# Side-chain swaps in a nanobody against a BrnT family toxin

The target is a bacterial BrnT family toxin: MLLFEWDSDKAKKNLQTHGASFEEASTTFGDPLSLTIHDPLHSEREERFVLIGYSYANRLLIVVHTERGDRTRIVSARKATPKERNQYREENAKRQ

The starting nanobody, numbered sequentially along its chain, is: QVQLQESGGGLVQAGGSLRLSCTTSGFGLFSPAGSWFRQAPGEEREFVGAINESGDRTDYADSVKGRFTISRDNAKNTFYLQMNSLKTEDTAVYYCAADLDPYDWRSEDPDYWGQGTQVTVSS

The two are predicted to dock like this:
Amino acid sequence: MLLFEWDSDKAKKNLQTHGASFEEASTTFGDPLSLTIHDPLHSEREERFVLIGYSYANRLLIVVHTERGDRTRIVSARKATPKERNQYREENAKRQ
Amino acid sequence: QVQLQESGGGLVQAGGSLRLSCTTSGFGLFSPAGSWFRQAPGEEREFVGAINESGDRTDYADSVKGRFTISRDNAKNTFYLQMNSLKTEDTAVYYCAADLDPYDWRSEDPDYWGQGTQVTVSS
């Protein structure tokens, strides 16, 4: 089971701005069809990853996270754009 | 690797219009939030406006509200800045910028920047 963490003030702002809680965002890590990329132009402090996957509420979310040992830190989350949704479908269709 | 490239700059008379484009590459399947900044000689870079990832929200600096419009075409990986009713004080190098993960889609310190394009407004 993954261990999640986040800053509570950032989670509140993210919910206000993007309409997605970090609790819901954490459930996207359970999507077996999720896709993740590494963001290489990122700060020297932490490696950053961007995930696209379905939440338990059946919303396709973009989740930005960092990894430290066995913990996953959620940094931001939002709904996928129509283009991102189409790409998710296309990439997963190739896996058949 | 991420690249942003501005185009459309040039010389224009006061009262005229100009449209800038910013073409992005290297973001893979993801759509970044986009923004425009400008810098006049001897001045600090200033925010002009921003557009969210889907393109349905925009925000502008007070100095350009009502005259400038930001839009995007995610199929072409391109942001646009339509500048109308140009004034000589709009003369600057204009930069497009992008951010994959702003807590607020209106990022104050974007991670990725273009090279800039010169806009000169003559009287």

All structures and all effects of sequence changes described here are computed predictions, not measurements.

1. The first mutant swaps binder tyrosine 103 to aspartate in CDR3. The tyrosine has no assignable partners, because the starting design cannot be placed reliably on the target. The model suggests that the swap raises affinity, and this mutant becomes the parent sequence, the best design so far and the basis for comparison. Asp103 forms a salt bridge with target Lys10, hydrogen-bonds to His18 and rests against Lys10 and Ser76. A short carboxylate probably suits this polar, basic patch.

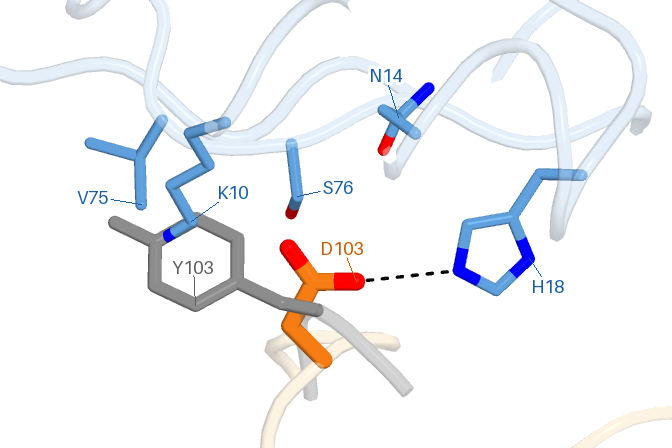
Tyrosine 103 to aspartate, with the old side chain gray, the new one orange, and target residues including Lys10, His18 and Ser76 blue. Only one of the repeated predictions is pictured each time, with dashes for its possible hydrogen bonds; the description keeps to bonds found in a majority of the models.

2. Binder leucine 29 to glycine removes a CDR1 side chain that lies against target Ile52 and Gln87. The swap loosens the predicted grip, and the parent sequence stands. No dependable binding geometry emerges. Glycine probably gives up nonpolar contact while making the loop more flexible.

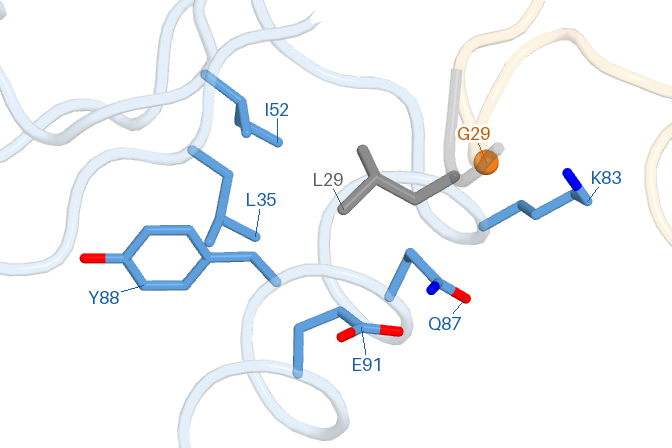
Leucine 29 to glycine, beside target Ile52, Gln87 and Tyr88.

3. Binder serine 54 to tyrosine enlarges a CDR2 residue that only grazes target Thr81. The binder is expected to bind more tightly, and the swap is kept. Tyr54 lies against target Arg78 and Thr81 and hydrogen-bonds to the backbone of Lys79. These gains appear to outweigh two losses: the salt bridge from binder Glu53 to target Arg78, and the packing of binder Asp103 against target Lys10.

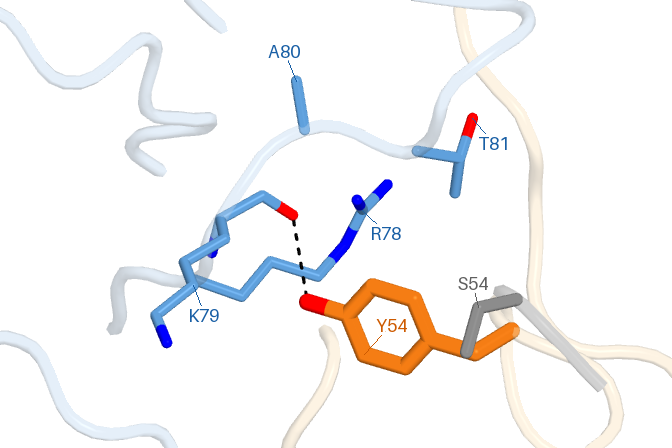
Serine 54 to tyrosine, beside target Arg78, Lys79 and Thr81.

4. Binder proline 102 to serine replaces a CDR3 ring seated on target Ser76 and Arg78. The mutant is predicted to bind less readily, so proline stays. Ser102 still meets Arg78 and adds a backbone hydrogen bond to target His18, but binder Asp103 loses its own bond to that histidine. The two contacts lost in mutant 3 also return. Proline may matter because its rigidity positions its neighbors in the loop.

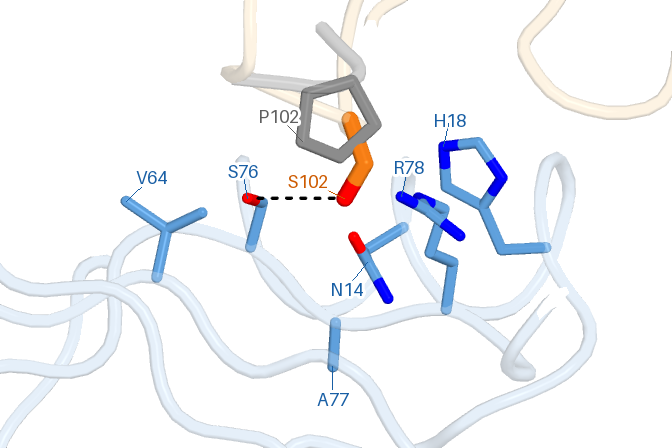
Proline 102 to serine, with target His18, Ser76 and Arg78.

5. This mutant combines binder leucine 29 to glycine with serine 31 to tyrosine. Leu29 touches target Ile52 and Gln87, while Ser31 makes backbone hydrogen bonds with target Arg78 and Glu84 and nestles against the latter. Carrying both swaps, the design is predicted to be a far weaker binder than the parent sequence, and neither is kept. Its placement on the target is uncertain. Since glycine alone is already unfavorable, tyrosine cannot take all the blame, though its ring may crowd a close backbone approach.

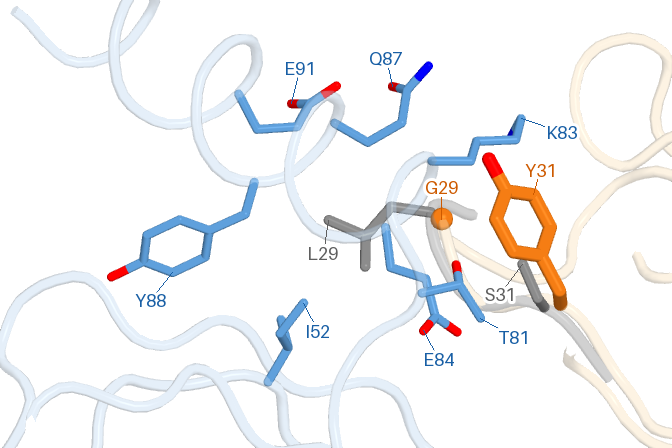
Leucine 29 to glycine and serine 31 to tyrosine, overlaid on the parent's pose near target Ile52, Glu84 and Gln87.

6. Binder tyrosine 54 to alanine removes the ring that meets target Arg78, Thr81 and the Lys79 backbone. Modelled affinity falls, and tyrosine is retained. Ala54 scarcely reaches Thr81, although binder Glu53 regains its salt bridge to target Arg78 and binder Asp103 its packing against target Lys10. Alanine thus behaves like the original serine, suggesting that small residues leave useful surface uncovered.

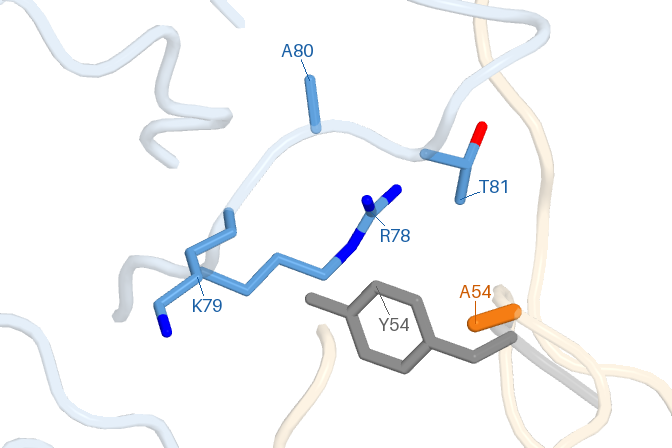
Tyrosine 54 to alanine, with target Arg78, Lys79 and Thr81.

7. Binder aspartate 111 to tyrosine alters a CDR3 residue that touches target Leu41 and His42, hydrogen-bonds to His42 and sits near the like-charged Asp39. Grafted onto the parent sequence, the swap weakens the computed grip and is dropped. Tyr111 still touches Leu41 and His42 but lacks the hydrogen bond. Relief of charge repulsion apparently does not pay for the lost bond or the added bulk.

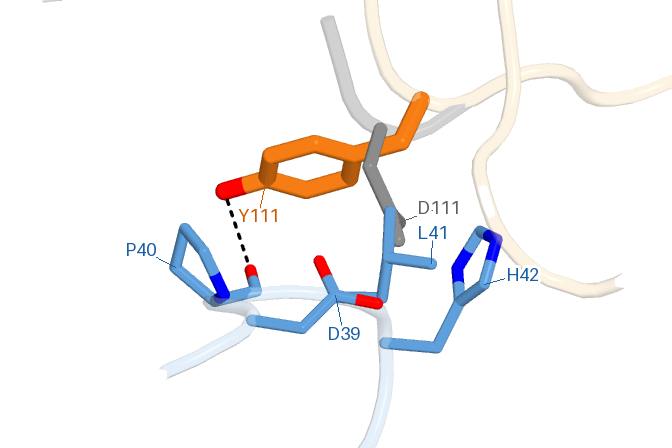
Aspartate 111 to tyrosine, beside target Asp39, Leu41 and His42.

8. Binder glutamate 53 to serine shortens a CDR2 side chain that leans on target Arg78. The mutant is expected to bind less tightly and is set aside. Ser53 makes only glancing contact with target Arg78 and Thr81, so this position probably needs enough reach to lie along the arginine.

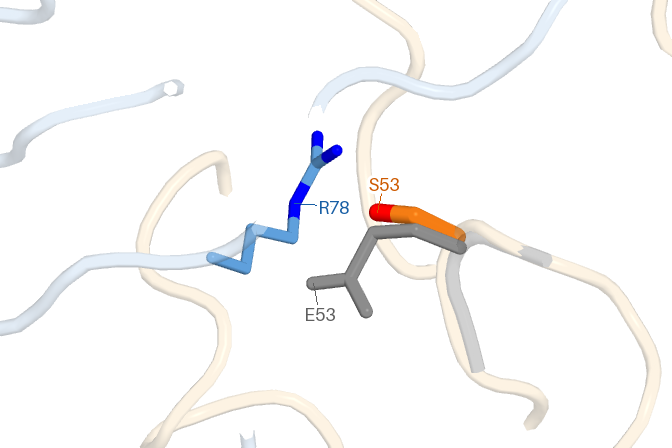
Glutamate 53 to serine, beside target Arg78.

9. Binder aspartate 104 to glutamate lengthens a CDR3 residue that just brushes target His42. The binder is now predicted to bind more readily, and this mutant becomes the parent sequence. Glu104 has no consistent target partner, but binder Glu53 recovers its salt bridge with target Arg78. The benefit may be indirect, as contacts at position 104 do not explain it.

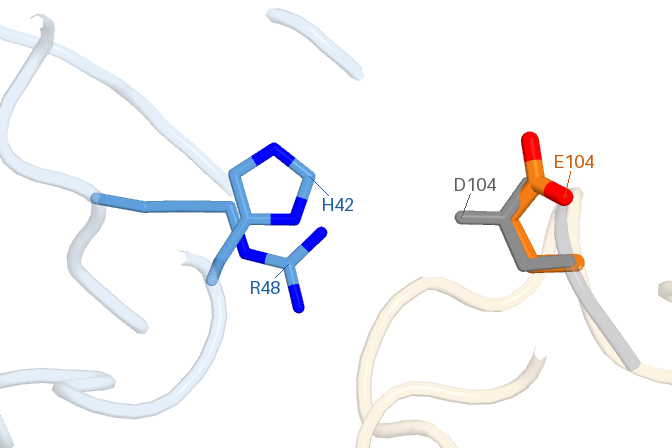
Aspartate 104 to glutamate, with target His42 and Arg48.

10. Binder phenylalanine 30 to leucine changes a CDR1 residue lodged among target Ile37, Val50, Leu51, Ile52 and Ile62, all on strands. The model makes this a weaker binder than the parent sequence, so phenylalanine remains. Leu30 keeps Ile37, Val50 and Ile62 but loses Leu51 and Ile52. Hydrophobic character alone seems insufficient, since the larger, flat ring covers more of the patch.

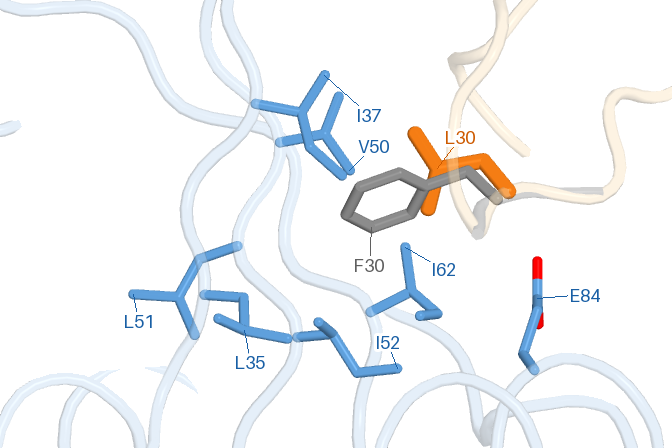
Phenylalanine 30 to leucine, among target Ile37, Val50, Leu51, Ile52 and Ile62.

11. Binder phenylalanine 30 to lysine replaces the same ring on the same nonpolar patch. The model suggests that this leaves affinity far lower, and the swap is discarded. The binder no longer has a well-defined position on the target. A likely reason is the cost of stripping water from a charged amine among side chains that offer it no polar partner.

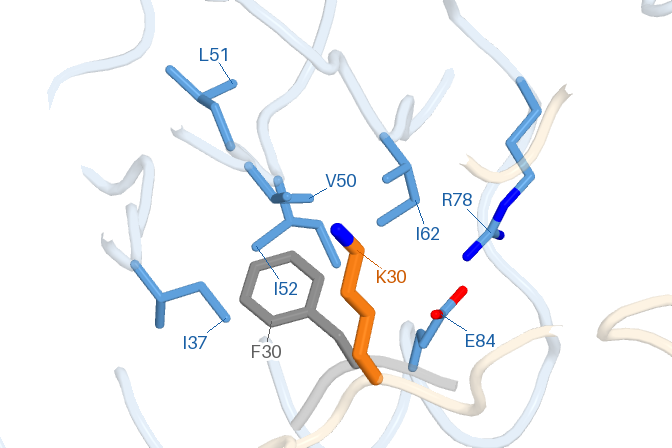
Phenylalanine 30 to lysine, overlaid on the parent's pose near target Ile37, Val50 and Ile62.

12. Binder aspartate 103 to leucine removes the carboxylate that pairs with target Lys10 and hydrogen-bonds to His18. The predicted grip loosens greatly, and aspartate stays. Leu103 lies against target Lys10, Lys13 and Asn14, while binder Ser31 loses its packing against target Glu84. Leucine has a branched shape like aspartate, so the result points to a need for charge and hydrogen bonding here.

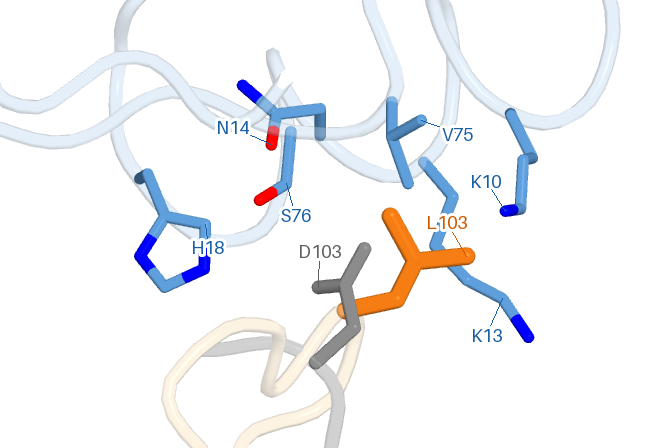
Aspartate 103 to leucine, with target Lys10, Lys13, Asn14 and His18.

13. Binder tyrosine 54 to glutamate replaces a ring that, in the current parent sequence, touches target Thr81 and bonds to the Lys79 backbone. Binding is expected to be less tight, and the swap is not kept. Glu54 retains the Thr81 contact without the hydrogen bond, and binder Asp103 gains contact with target Ser76. Taken with serine and alanine, this suggests that a broad ring serves better than a small or flexible side chain.

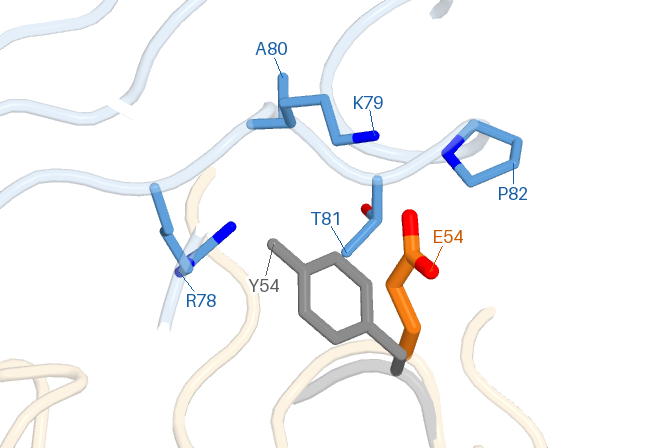
Tyrosine 54 to glutamate, beside target Lys79, Thr81 and Pro82.

14. This mutant pairs binder serine 31 to arginine with aspartate 101 to tryptophan. Ser31 makes backbone hydrogen bonds with target Arg78 and Glu84, and Asp101, in CDR3, hydrogen-bonds to target Ser76. The binder is computed to bind far less readily, so the parent sequence is unchanged. No trustworthy arrangement of the complex results. Both swaps put bulk where a small polar residue fits, and this mutant cannot separate their effects.

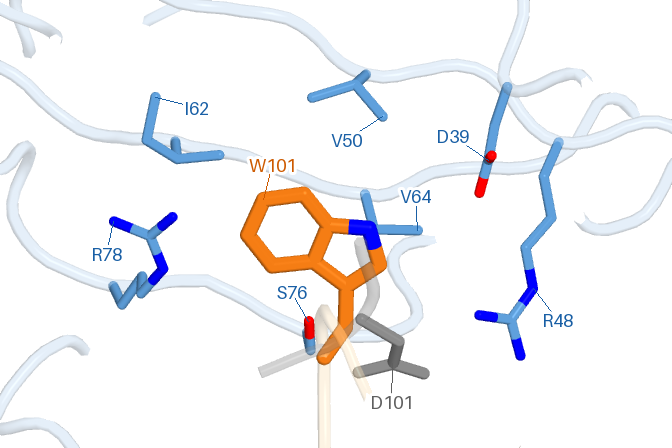
Aspartate 101 to tryptophan, with target Arg48, Ser76 and Arg78.

15. Binder glutamate 53 to aspartate trims one methylene from a residue that lies against target Arg78 and forms a salt bridge with it. Carrying the swap, the design is predicted to be a much weaker binder and is set aside. Asp53 nevertheless keeps both interactions, so the contacts do not explain the drop. The shorter chain may reach the arginine only with some strain.

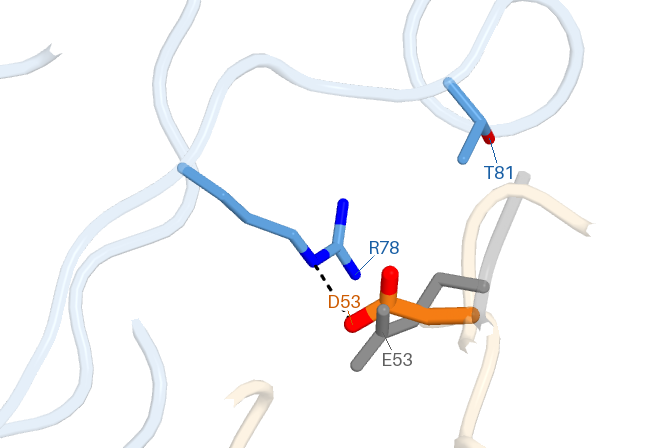
Glutamate 53 to aspartate, beside target Arg78 and Thr81.

16. Binder phenylalanine 27 to tryptophan enlarges a CDR1 residue in marginal contact with target Ile37. Modelled affinity ends up far lower, and phenylalanine is retained. Trp27 is just as peripheral. Elsewhere, binder Asp101 trades its hydrogen bond to target Ser76 for a salt bridge with Lys10, and binder Asp111 is no longer close to target Asp39. Local contacts offer no explanation, though the larger ring may disturb how the loops sit together.

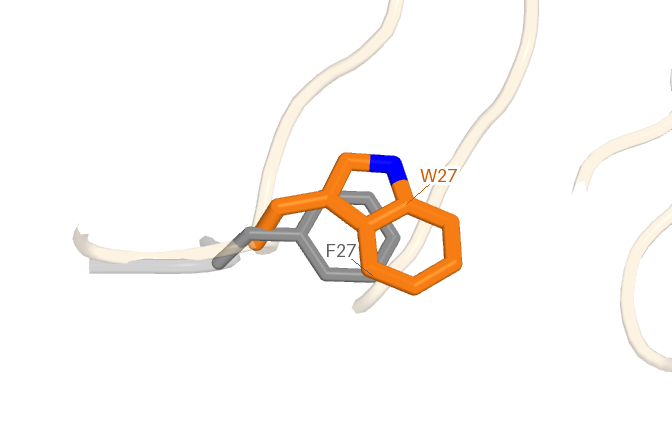
Phenylalanine 27 to tryptophan, with no target residue near enough to be drawn.

17. This mutant joins binder leucine 100 to isoleucine with aspartate 111 to asparagine, both in CDR3. Leu100 rests on target Asp39 and Val50. Asp111 lies near that same aspartate, touches and hydrogen-bonds to target His42, and now forms a salt bridge with target Arg48. Together the swaps sharply loosen the predicted grip, and the pair is dropped. Ile100 keeps leucine's partners, while Asn111 hydrogen-bonds to Asp39 but loses His42 and Arg48. Either those losses or isoleucine's branching near the backbone could be responsible.

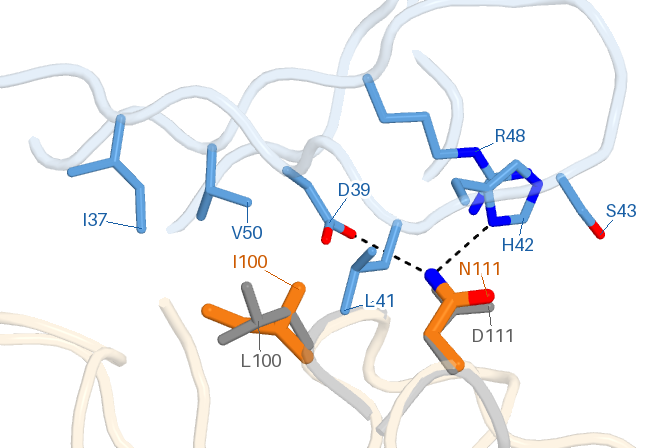
Leucine 100 to isoleucine and aspartate 111 to asparagine, with target Asp39, His42, Arg48 and Val50.

18. Binder serine 31 to arginine, this time alone, replaces the residue that sits against target Glu84 and makes backbone hydrogen bonds with it and Arg78. The mutant is expected to bind far less tightly, so serine stays. The model cannot settle on a placement for the binder. Arginine is therefore enough to produce a loss like that of mutant 14, leaving the effect of binder Trp101 unknown. Crowding is a plausible cause and would also fit the tyrosine in mutant 5.

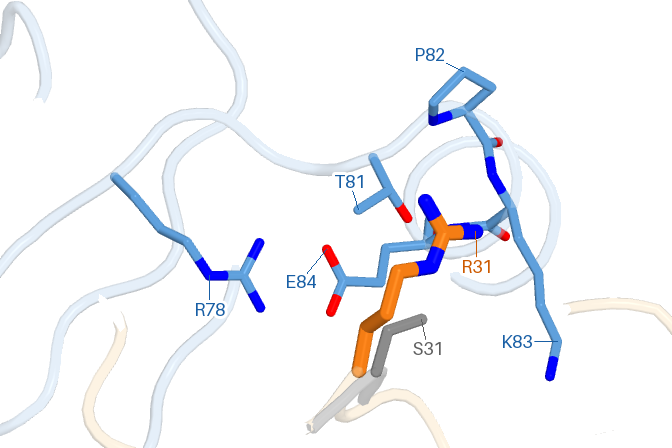
Serine 31 to arginine, overlaid on the parent's pose near target Arg78, Thr81 and Glu84.

19. This mutant combines binder glutamate 53 to tryptophan with aspartate 111 to asparagine. Glu53 lies against and pairs with target Arg78, while Asp111 engages target His42 and Arg48 close to Asp39. The binder is now predicted to bind far more readily, and both swaps are kept. Trp53 spans target His18 and Arg78. Asn111 hydrogen-bonds to target Asp39 and touches Leu41 and His42, while binder Tyr54 loses its bond to the target Lys79 backbone. An indole can stack against arginine and histidine, and an amide can turn a repelling carboxylate into a partner. Neither swap is tested alone, however, and Asn111 also appears in the unfavorable mutant 17, so the credit belongs to the pair.

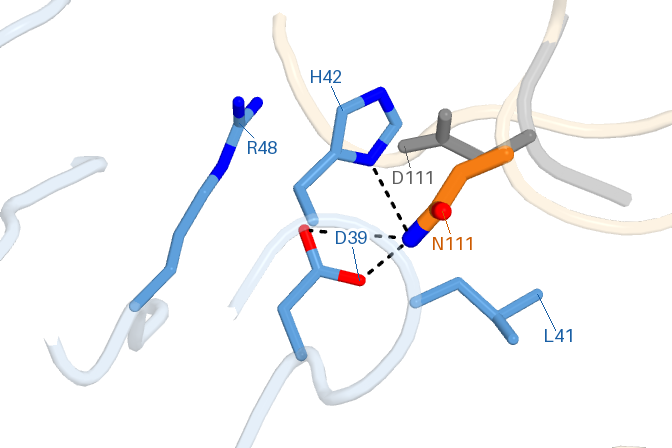
Aspartate 111 to asparagine, with target Asp39, Leu41, His42 and Arg48.

Mutant 19 ranks best overall, far above the start and with a confidently predicted interface. It carries Trp53, Tyr54, Asp103, Glu104 and Asn111 in place of the starting residues: QVQLQESGGGLVQAGGSLRLSCTTSGFGLFSPAGSWFRQAPGEEREFVGAINWYGDRTDYADSVKGRFTISRDNAKNTFYLQMNSLKTEDTAVYYCAADLDPDEWRSEDPNYWGQGTQVTVSS

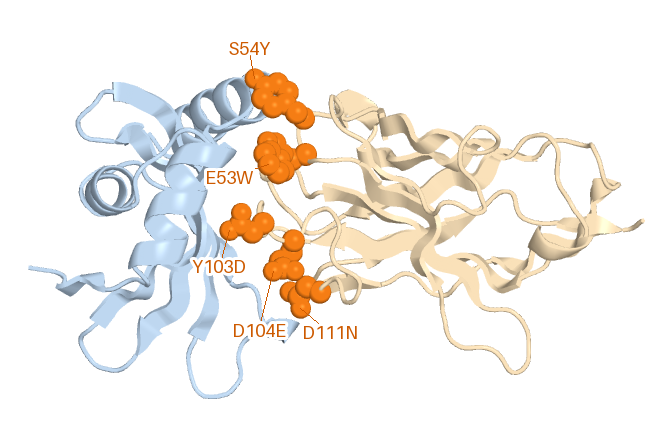
The whole final complex, with the target pale blue, the binder pale orange and the side chains that differ from the start as orange spheres.

The predictions favor a binder that anchors CDR1 on the target's nonpolar strands. Binder Phe30 covers target Ile37, Val50, Leu51, Ile52 and Ile62, and binder Leu29 extends that contact to the helix bearing target Gln87, Tyr88 and Glu91. Beside them, a small serine at position 31 appears to permit backbone hydrogen bonds with target Arg78 and Glu84. In CDR2, the favored design uses broad aromatic residues, with Trp53 against target His18 and Arg78, and Tyr54 against target Thr81 and Pro82.

In CDR3, the predictions favor proline at 102, aspartate at 103 facing target Lys10 and His18, and glutamate at 104, perhaps for an indirect effect. The best design also keeps Leu100 on target Val50 and Asp101 between target Arg48 and Ser76. Its Asn111, favored in company with Trp53, joins binder Tyr112 in hydrogen-bonding to target Asp39.

The same predictions argue against glycine at binder position 29, a smaller or charged residue at 30, bulk at 31, tryptophan at 27, short side chains at 53, loss of the ring at 54, leucine or tyrosine at 103, and tyrosine at 111. They also caution against assuming that a conservative swap is neutral, since one methylene at 53 or 104 changes the modelled affinity.